A minibinder against the serine/threonine-protein kinase BtrW

The starting design was a helical minibinder of 79 residues that lay with its first and fourth helices against a largely helical surface of BtrW, a serine/threonine-protein kinase from Burkholderiaceae. Every structure and every effect on binding described here was computed rather than measured.

Target sequence: MNVTDTLDTQLDAQAPDIGELVNRLQALFDACGVPPALFQSFAMAFDEVISNIAAYGSAHDPIRIHVTVGADEVRAEVIDDGVAFDPLQLPDPDVTSALDDRAIGGLGVYLVRKMMDEVAYERREQLNCLSFRKRVAAQPDA

Starting binder: SMSKEQKLDFLVFLRFLSYQFRVDPEVKKGVEERAGKDTKSTVSKNAVFEFVKTLPLFEEYFSEKTLRLYVKEYLKMLQ

In silico complex, binder last:
């Protein structure tokens, strides 16, 4: 993967069009030759993060999304002006509750931390800044 | 029975599977066809396991041994 590129976009904070983001992410990752598993990892991570902002954040201005596809990693940043919320301080899901019939979708940030090599949060001025990245495995040409 | 860590990883497996069902309707159909009527049979378990290995995400995050276990547990849920 030697092509580099970026995606810089904004989503309405009240009703974010995650589908449109995923379409644009697909196009970016396809253009850069990013493997499908990595694309799906980032699509799932954005779904979790942005859905939480829309449901709980009370953000006013658009959510800012920045994605960088580099030579050996993909990095994403999600910025919102909602209430201060560090998802990394949440406890791991309660396995007893998580095995409930209705709890399958309740993994939240645990899923993001499982999929990504690094997840970091910073509250800066009036903004939540969540970043995550994953290294791209080198694929030897056969 | 599964450890606490395995139960959390199993929930991640279920989330991956749910995602695959959502983005490609043929995946759910493929799993159901391979599971057949007897989800406990060794033939059904192996057929579903081999199909799941072909999908994105699973081999990136789970070993073959773990995938066999989680496919087995998933098929038990379908009874």
């Amino acid at each position: 993967m030697n092509v580099t590129d970026t995606l810089d976009t904004q989503l309405d904070a009240q009703a974010p069009d995650i589908g449109e983001l995923v379409n644009r992410l697909q196009a970016l990752f396809d253009a850069c030759g990013v493997p499908p598993a990595l694309f799906q990892s980032f699509a799932m991570a954005f779904d979790e993060v942005i859905s939480n902002i829309a449901a709980y954040g009370s953000a006013h201005d658009p959510i800012r999304i920045h994605v960088t596809v580099g030579a050996d990693e993909v990095r994403a940043e999600v910025i919102d002006d909602g209430v201060a919320f560090d998802p990394l301080q949440l406890p791991d899901p309660d396995v007893t509750s998580a095995l409930d019939d209705r709890a399958i979708g309740g993994l939240g940030v645990y899923l993001v931390r499982k999929m990504m090599d690094e997840v970091a949060y910073e509250r800066r001025e009036q903004l939540n800044c969540l970043s995550f990245r994953k290294r791209v495995a080198a694929q030897p040409d056969a | 029975s599964m450890s606490k860590e395995q139960k959390l990883d199993f929930l991640v497996f279920l989330r991956f599977l749910s995602y695959q069902f959502r983005v490609d309707p043929e995946v759910k159909k493929g799993v159901e066809e391979r599971a057949g009527k007897d989800t406990k049979s060794t033939v059904s378990k192996n057929a579903v396991f081999e199909f799941v290995k072909t999908l994105p995400l699973f081999e990136e995050y789970f070993s073959e041994k773990t995938l066999r276990l989680y496919v087995k547990e998933y098929l038990k849920m379908l009874q």

Helix 1 of the binder laid hydrophobic side chains over target Met44, Leu107, Tyr110, Leu111 and Met115, with salt bridges alongside. Helix 4 met the target around Gln40, Ser41 and Lys134. Each candidate was made from, and compared with, the best design up to that point, called the parent sequence.

The first candidate, p.Leu14Val, shortened a helix 1 side chain that rested on target Ile104. Computed binding went down. Valine kept no stable contact with the target, probably for lack of reach.

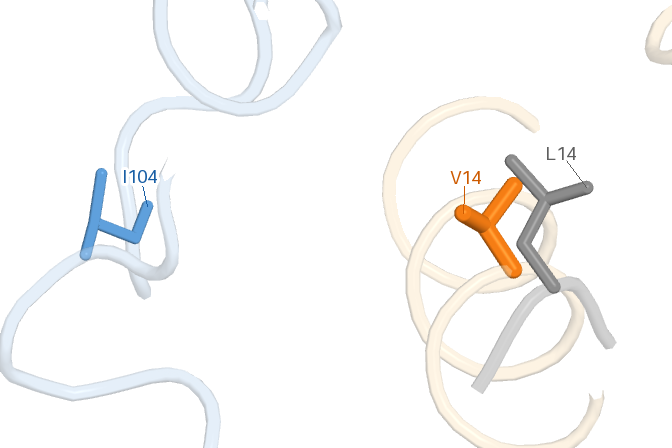
The substitution p.Leu14Val beside target Ile104, with the old side chain in gray, the new one in orange and the target residue in blue. Each close-up shows one of several predicted models, with close polar atoms joined by dashes; a bond that most other predictions lack is treated as absent in the text.

The substitution p.Asp9Leu replaced the helix 1 aspartate that formed a salt bridge with target Lys114. This candidate ranked far lower. It could not be placed reliably on the target, so the lost charge pairing was only a plausible cause.

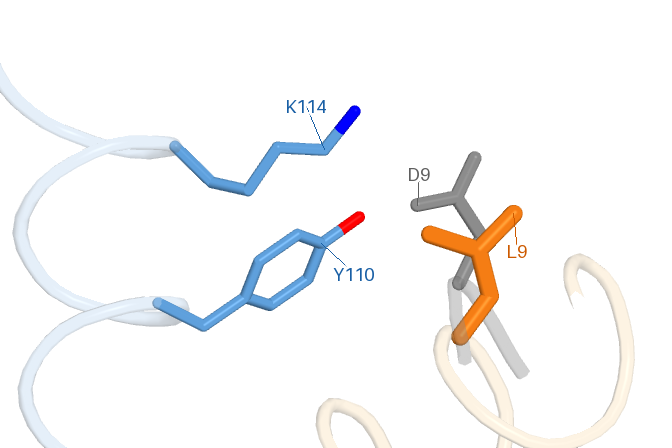
The substitution p.Asp9Leu with target Tyr110 and Lys114.

Next, p.Leu11Val was combined with p.Leu57Gln. Binder Leu11 had touched target Ala98 and Leu107 from helix 1, while Leu57 had lain against target Ala37, Gln40 and Ser41 from helix 4. Computed binding fell sharply. Valine touched target Leu99 and Leu107, and glutamine met target Gln40 and Met44 and hydrogen-bonded to Ser41. That bond may not have repaid the loss of hydrophobic bulk, although neither substitution was tested alone.

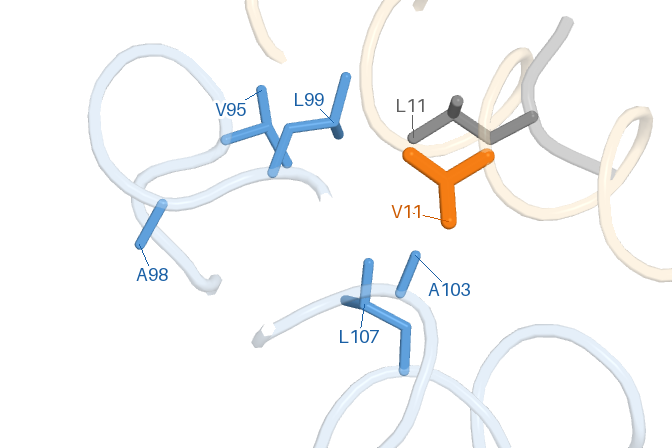
The substitution p.Leu11Val among target Ala98, Leu99 and Leu107.

Another candidate paired p.Arg15His with p.Tyr61Val. Arg15, in helix 1, had formed a salt bridge with target Glu48 and lain across Leu107 and Leu111. Tyr61, in helix 4, had hydrogen-bonded to target Ser41 and the Met115 backbone while resting on Met115 and Lys134. The pair ranked far lower. Histidine kept the leucine contacts without the salt bridge, and valine reached only target Lys114. Polar interactions lost at either site could have been responsible.

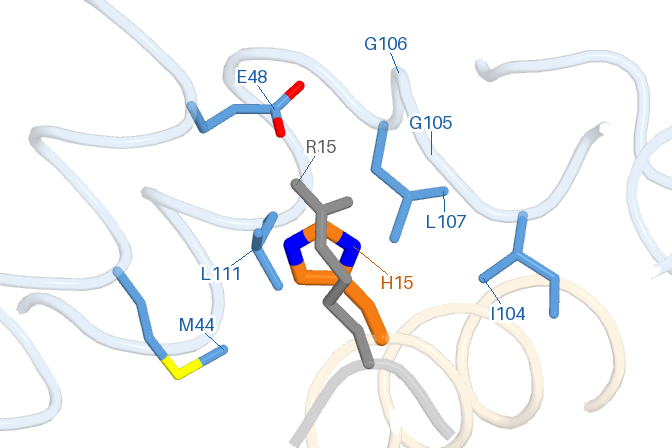
The substitution p.Arg15His near target Glu48, Leu107 and Leu111.

In p.Leu8Arg, arginine replaced a helix 1 leucine nestled among target Pro93, Val95 and Tyr110. The candidate underperformed in silico. Arginine retained only Tyr110, suggesting that the nonpolar loop residues of the target were better matched by a hydrophobic partner.

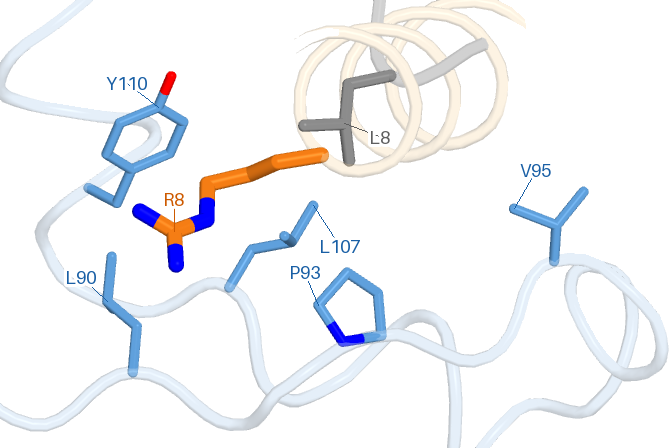
The substitution p.Leu8Arg with target Pro93, Val95 and Tyr110.

The substitutions p.Leu14Asn and p.Tyr19Met both lay in helix 1, where leucine had touched target Ile104 and tyrosine had covered target Gln40 and Met44. Computed binding went down steeply. Asparagine found no lasting partner, and methionine kept only Met44. Thinner packing was a likely cause, but the share of each site remained unknown.

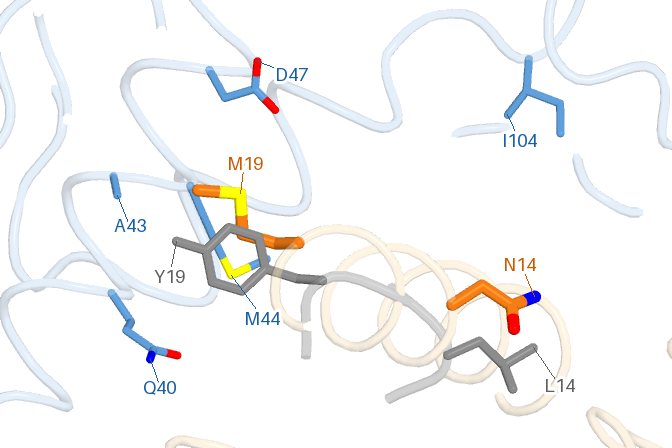
The substitutions p.Tyr19Met and p.Leu14Asn with target Gln40, Met44 and Ile104.

With p.Tyr61Met, the tyrosine that linked target Ser41 and the Met115 backbone was changed alone. The candidate ranked lower. Methionine lay against target Lys114 and Met115 but made neither hydrogen bond, so nonpolar contact seemed an incomplete replacement.

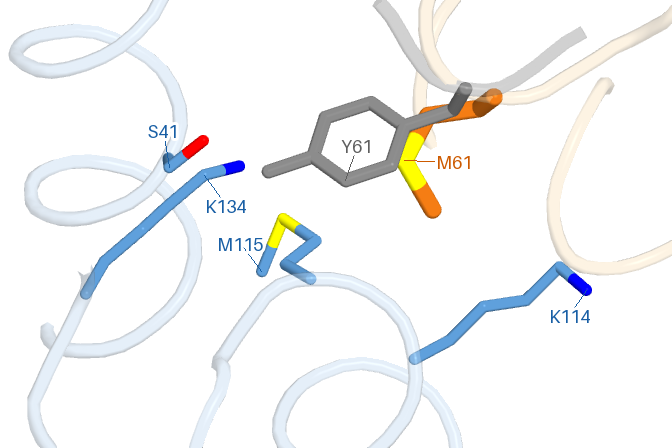
The substitution p.Tyr61Met near target Ser41, Lys114 and Met115.

The same tyrosine was changed in p.Tyr61Asn, together with p.Gln20Leu at a helix 1 glutamine that hydrogen-bonded to target Gln40. This combination underperformed in silico. Leucine only grazed Gln40, asparagine made a backbone hydrogen bond with target Lys114, and neighboring contacts shifted. The new arrangement apparently did not make up for the original hydrogen bonds.

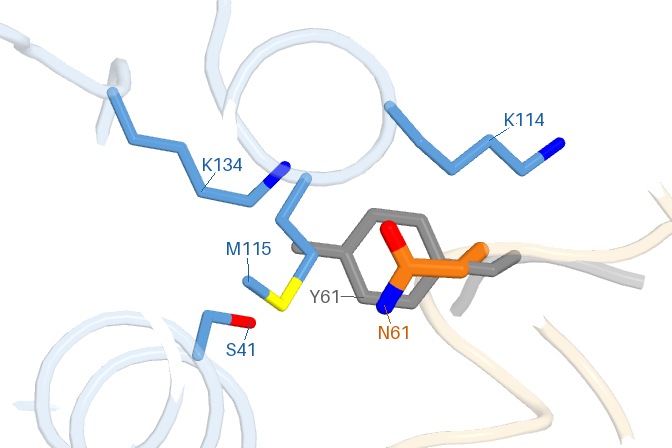
The substitution p.Tyr61Asn with target Ser41, Lys114 and Met115.

The substitution p.Glu5Gln neutralized a glutamate early in helix 1 that had no persistent contact with the target. Computed binding went up, and this candidate became the parent sequence. Glutamine hydrogen-bonded to target Tyr110, a plausible source of the gain, since its amide can donate as well as accept such bonds. Elsewhere, binder Phe10 reached target Leu99, and binder Arg15 gained target Ile104 while losing its salt bridge to Glu48.

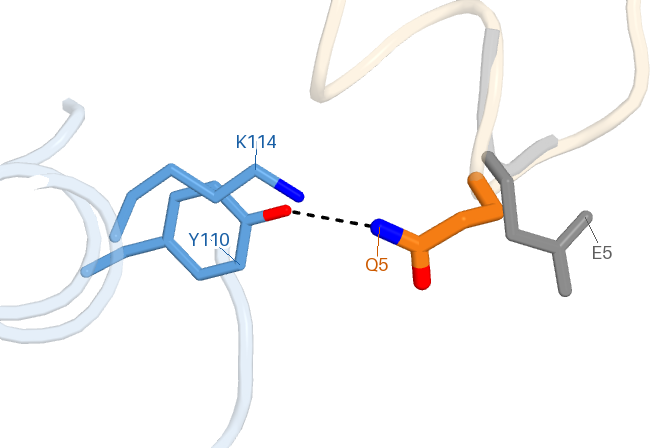
The substitution p.Glu5Gln beside target Tyr110 and Lys114.

On that background, p.Glu60Ala removed a helix 4 carboxylate paired with target Lys134. Computed binding was essentially unchanged, and the substitution was not kept. Alanine merely brushed target Ala37. The salt bridge seemed to contribute little, as is common where water competes for the charges.

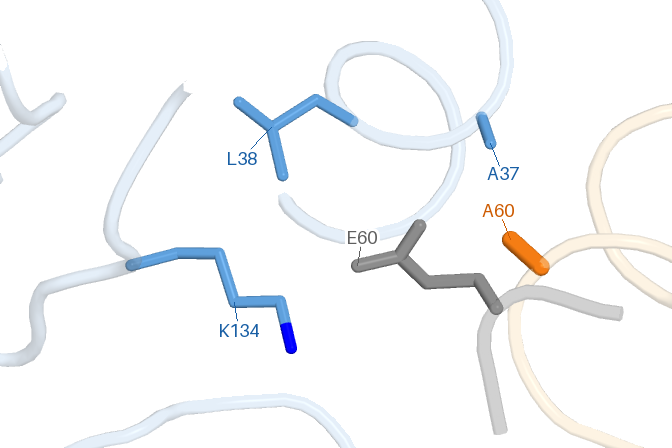
The substitution p.Glu60Ala with target Ala37, Leu38 and Lys134.

The next candidate carried p.Leu11Met, at a leucine now seated among target Leu99, Ala103, Ile104 and Leu107. It ranked far lower. Methionine kept Leu107 but otherwise met target Pro93, Asp94, Val95 and Ala98. The branched shape of leucine probably fitted this loop-lined site better than a longer, flexible chain.

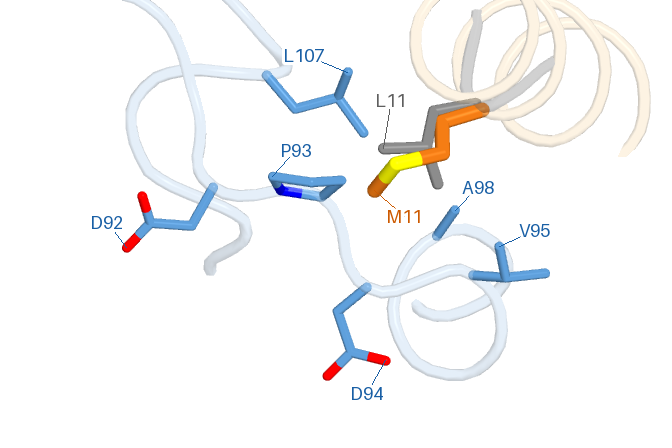
The substitution p.Leu11Met near target Pro93, Val95, Ala98 and Leu107, with the old binder laid onto the new pose.

The substitution p.Phe16Met, at a helix 1 ring resting on target Met44 and Met115, was joined with p.Tyr61Phe, at the tyrosine bonded to target Ser41 and Met115. Together they greatly underperformed in silico. The new methionine kept the contacts of the ring and added target Leu111, whereas Phe61 touched only target Met115 and made no hydrogen bonds. The contacts pointed to position 61, though the pair alone could not establish this.

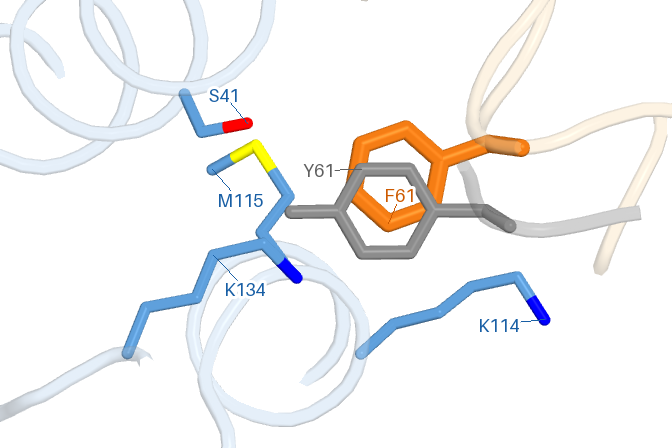
The substitution p.Tyr61Phe with target Ser41, Met115 and Lys134.

Then p.Phe16Met was made alone, again replacing the ring over target Met44 and Met115. It ranked about level with the parent sequence, which was retained. Methionine preserved both contacts, suggesting that the site needed hydrophobic bulk more than aromaticity.

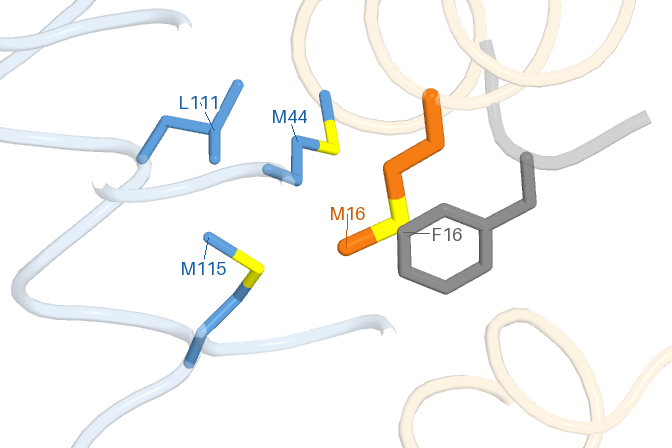
The substitution p.Phe16Met among target Met44, Leu111 and Met115.

By itself, p.Tyr61Phe removed just the hydroxyl from the side chain that bridged target Ser41 and the Met115 backbone. Computed binding dropped sharply. The ring stayed on Met115, but both hydrogen bonds and the contact with target Lys134 disappeared. The hydroxyl therefore appeared to anchor this residue, and its removal was enough to account for the result of the preceding pair.

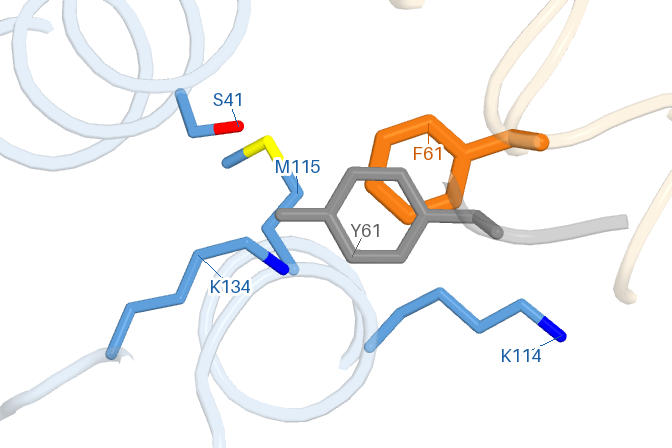
The single substitution p.Tyr61Phe beside target Ser41, Met115 and Lys134.

In p.Gln5Lys, a positive side chain replaced the amide bonded to target Tyr110. The candidate ranked far lower. Lysine made no sustained contact, and repulsion from nearby target Lys114 may have added to the cost. Of the residues tried here, only neutral glutamine engaged the tyrosine.

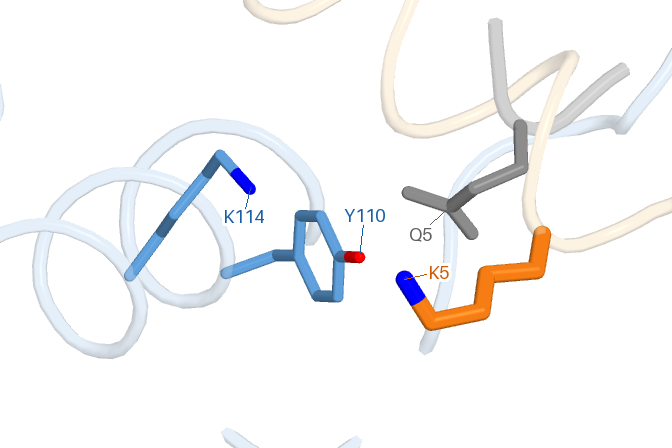
The substitution p.Gln5Lys near target Tyr110 and Lys114.

The substitutions p.Lys29Arg in helix 2 and p.Phe51Val in helix 3 changed residues that had no regular contact with the target. The pair outperformed the parent sequence in silico and took its place. Neither new residue engaged the target. Binder Arg15 regained its salt bridge with target Glu48, binder Glu60 touched target Ala37, and binder Pro56 left target Gln40. That salt bridge had also returned in poorer candidates, so the contacts did not explain the gain, and neither substitution could be credited separately.

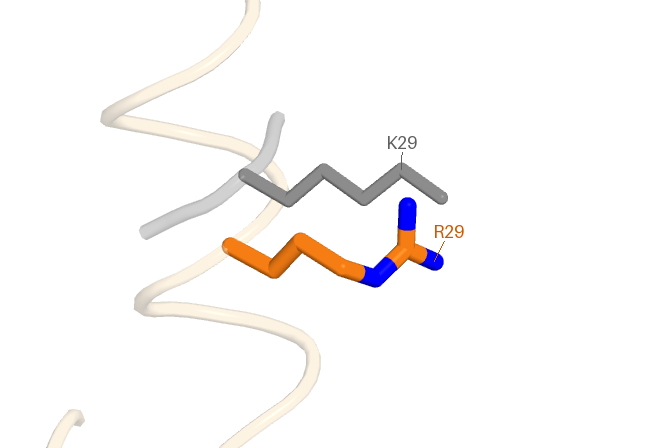
The substitution p.Lys29Arg, with no target residue close enough to be drawn.

From this parent sequence, p.Gln20Ile and p.Tyr61Phe altered the residues that hydrogen-bonded to target Gln40 and to target Ser41 and Met115, respectively. Computed binding went down. Isoleucine scarcely reached Gln40, and phenylalanine again only rested on Met115. The missing hydrogen bonds were the likely cause, though it was unclear why the fall was milder than with p.Tyr61Phe alone.

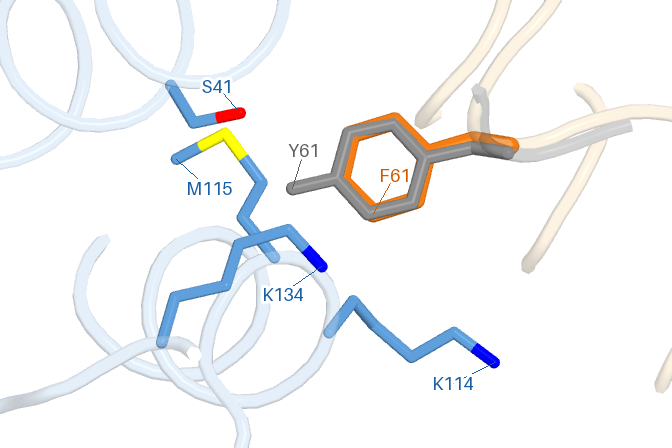
The substitution p.Tyr61Phe among target Ser41, Lys114, Met115 and Lys134.

The best design overall carried p.Glu5Gln, p.Lys29Arg and p.Phe51Val. It ranked far higher than the starting design, and its interface was predicted with confidence.

Final binder: SMSKQQKLDFLVFLRFLSYQFRVDPEVKRGVEERAGKDTKSTVSKNAVFEVVKTLPLFEEYFSEKTLRLYVKEYLKMLQ

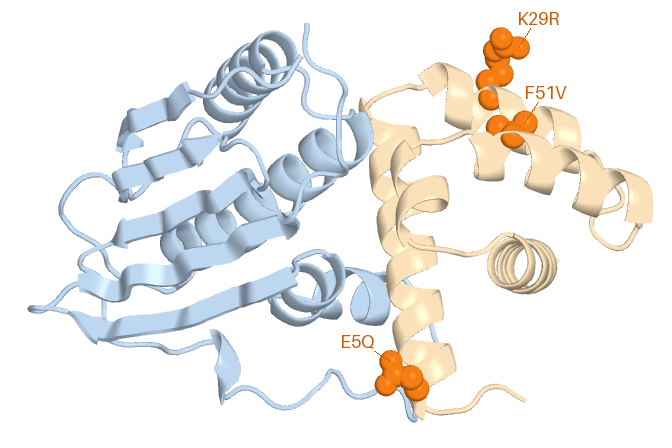
The final complex, with the target in pale blue, the binder in pale orange and the side chains changed by p.Glu5Gln, p.Lys29Arg and p.Phe51Val as orange spheres.

For this surface of BtrW, the predictions favored a hydrophobic face on helix 1, with leucines at binder positions 8, 11 and 14 against the target loops, and phenylalanine or methionine at position 16 over target Met44 and Met115. Around that face they favored specific polar partners: Gln5 for target Tyr110, Asp9 for target Lys114, and Tyr61, with its hydroxyl, for target Ser41 and the Met115 backbone. Binder Arg15, Tyr19, Gln20 and Leu57 seemed worth keeping, although they were changed only in pairs, whereas Glu60 was dispensable. The predictions disfavored a positive charge at position 5 or 8, leucine at 9, methionine at 11, a shorter side chain at 14, and every replacement tried for Tyr61.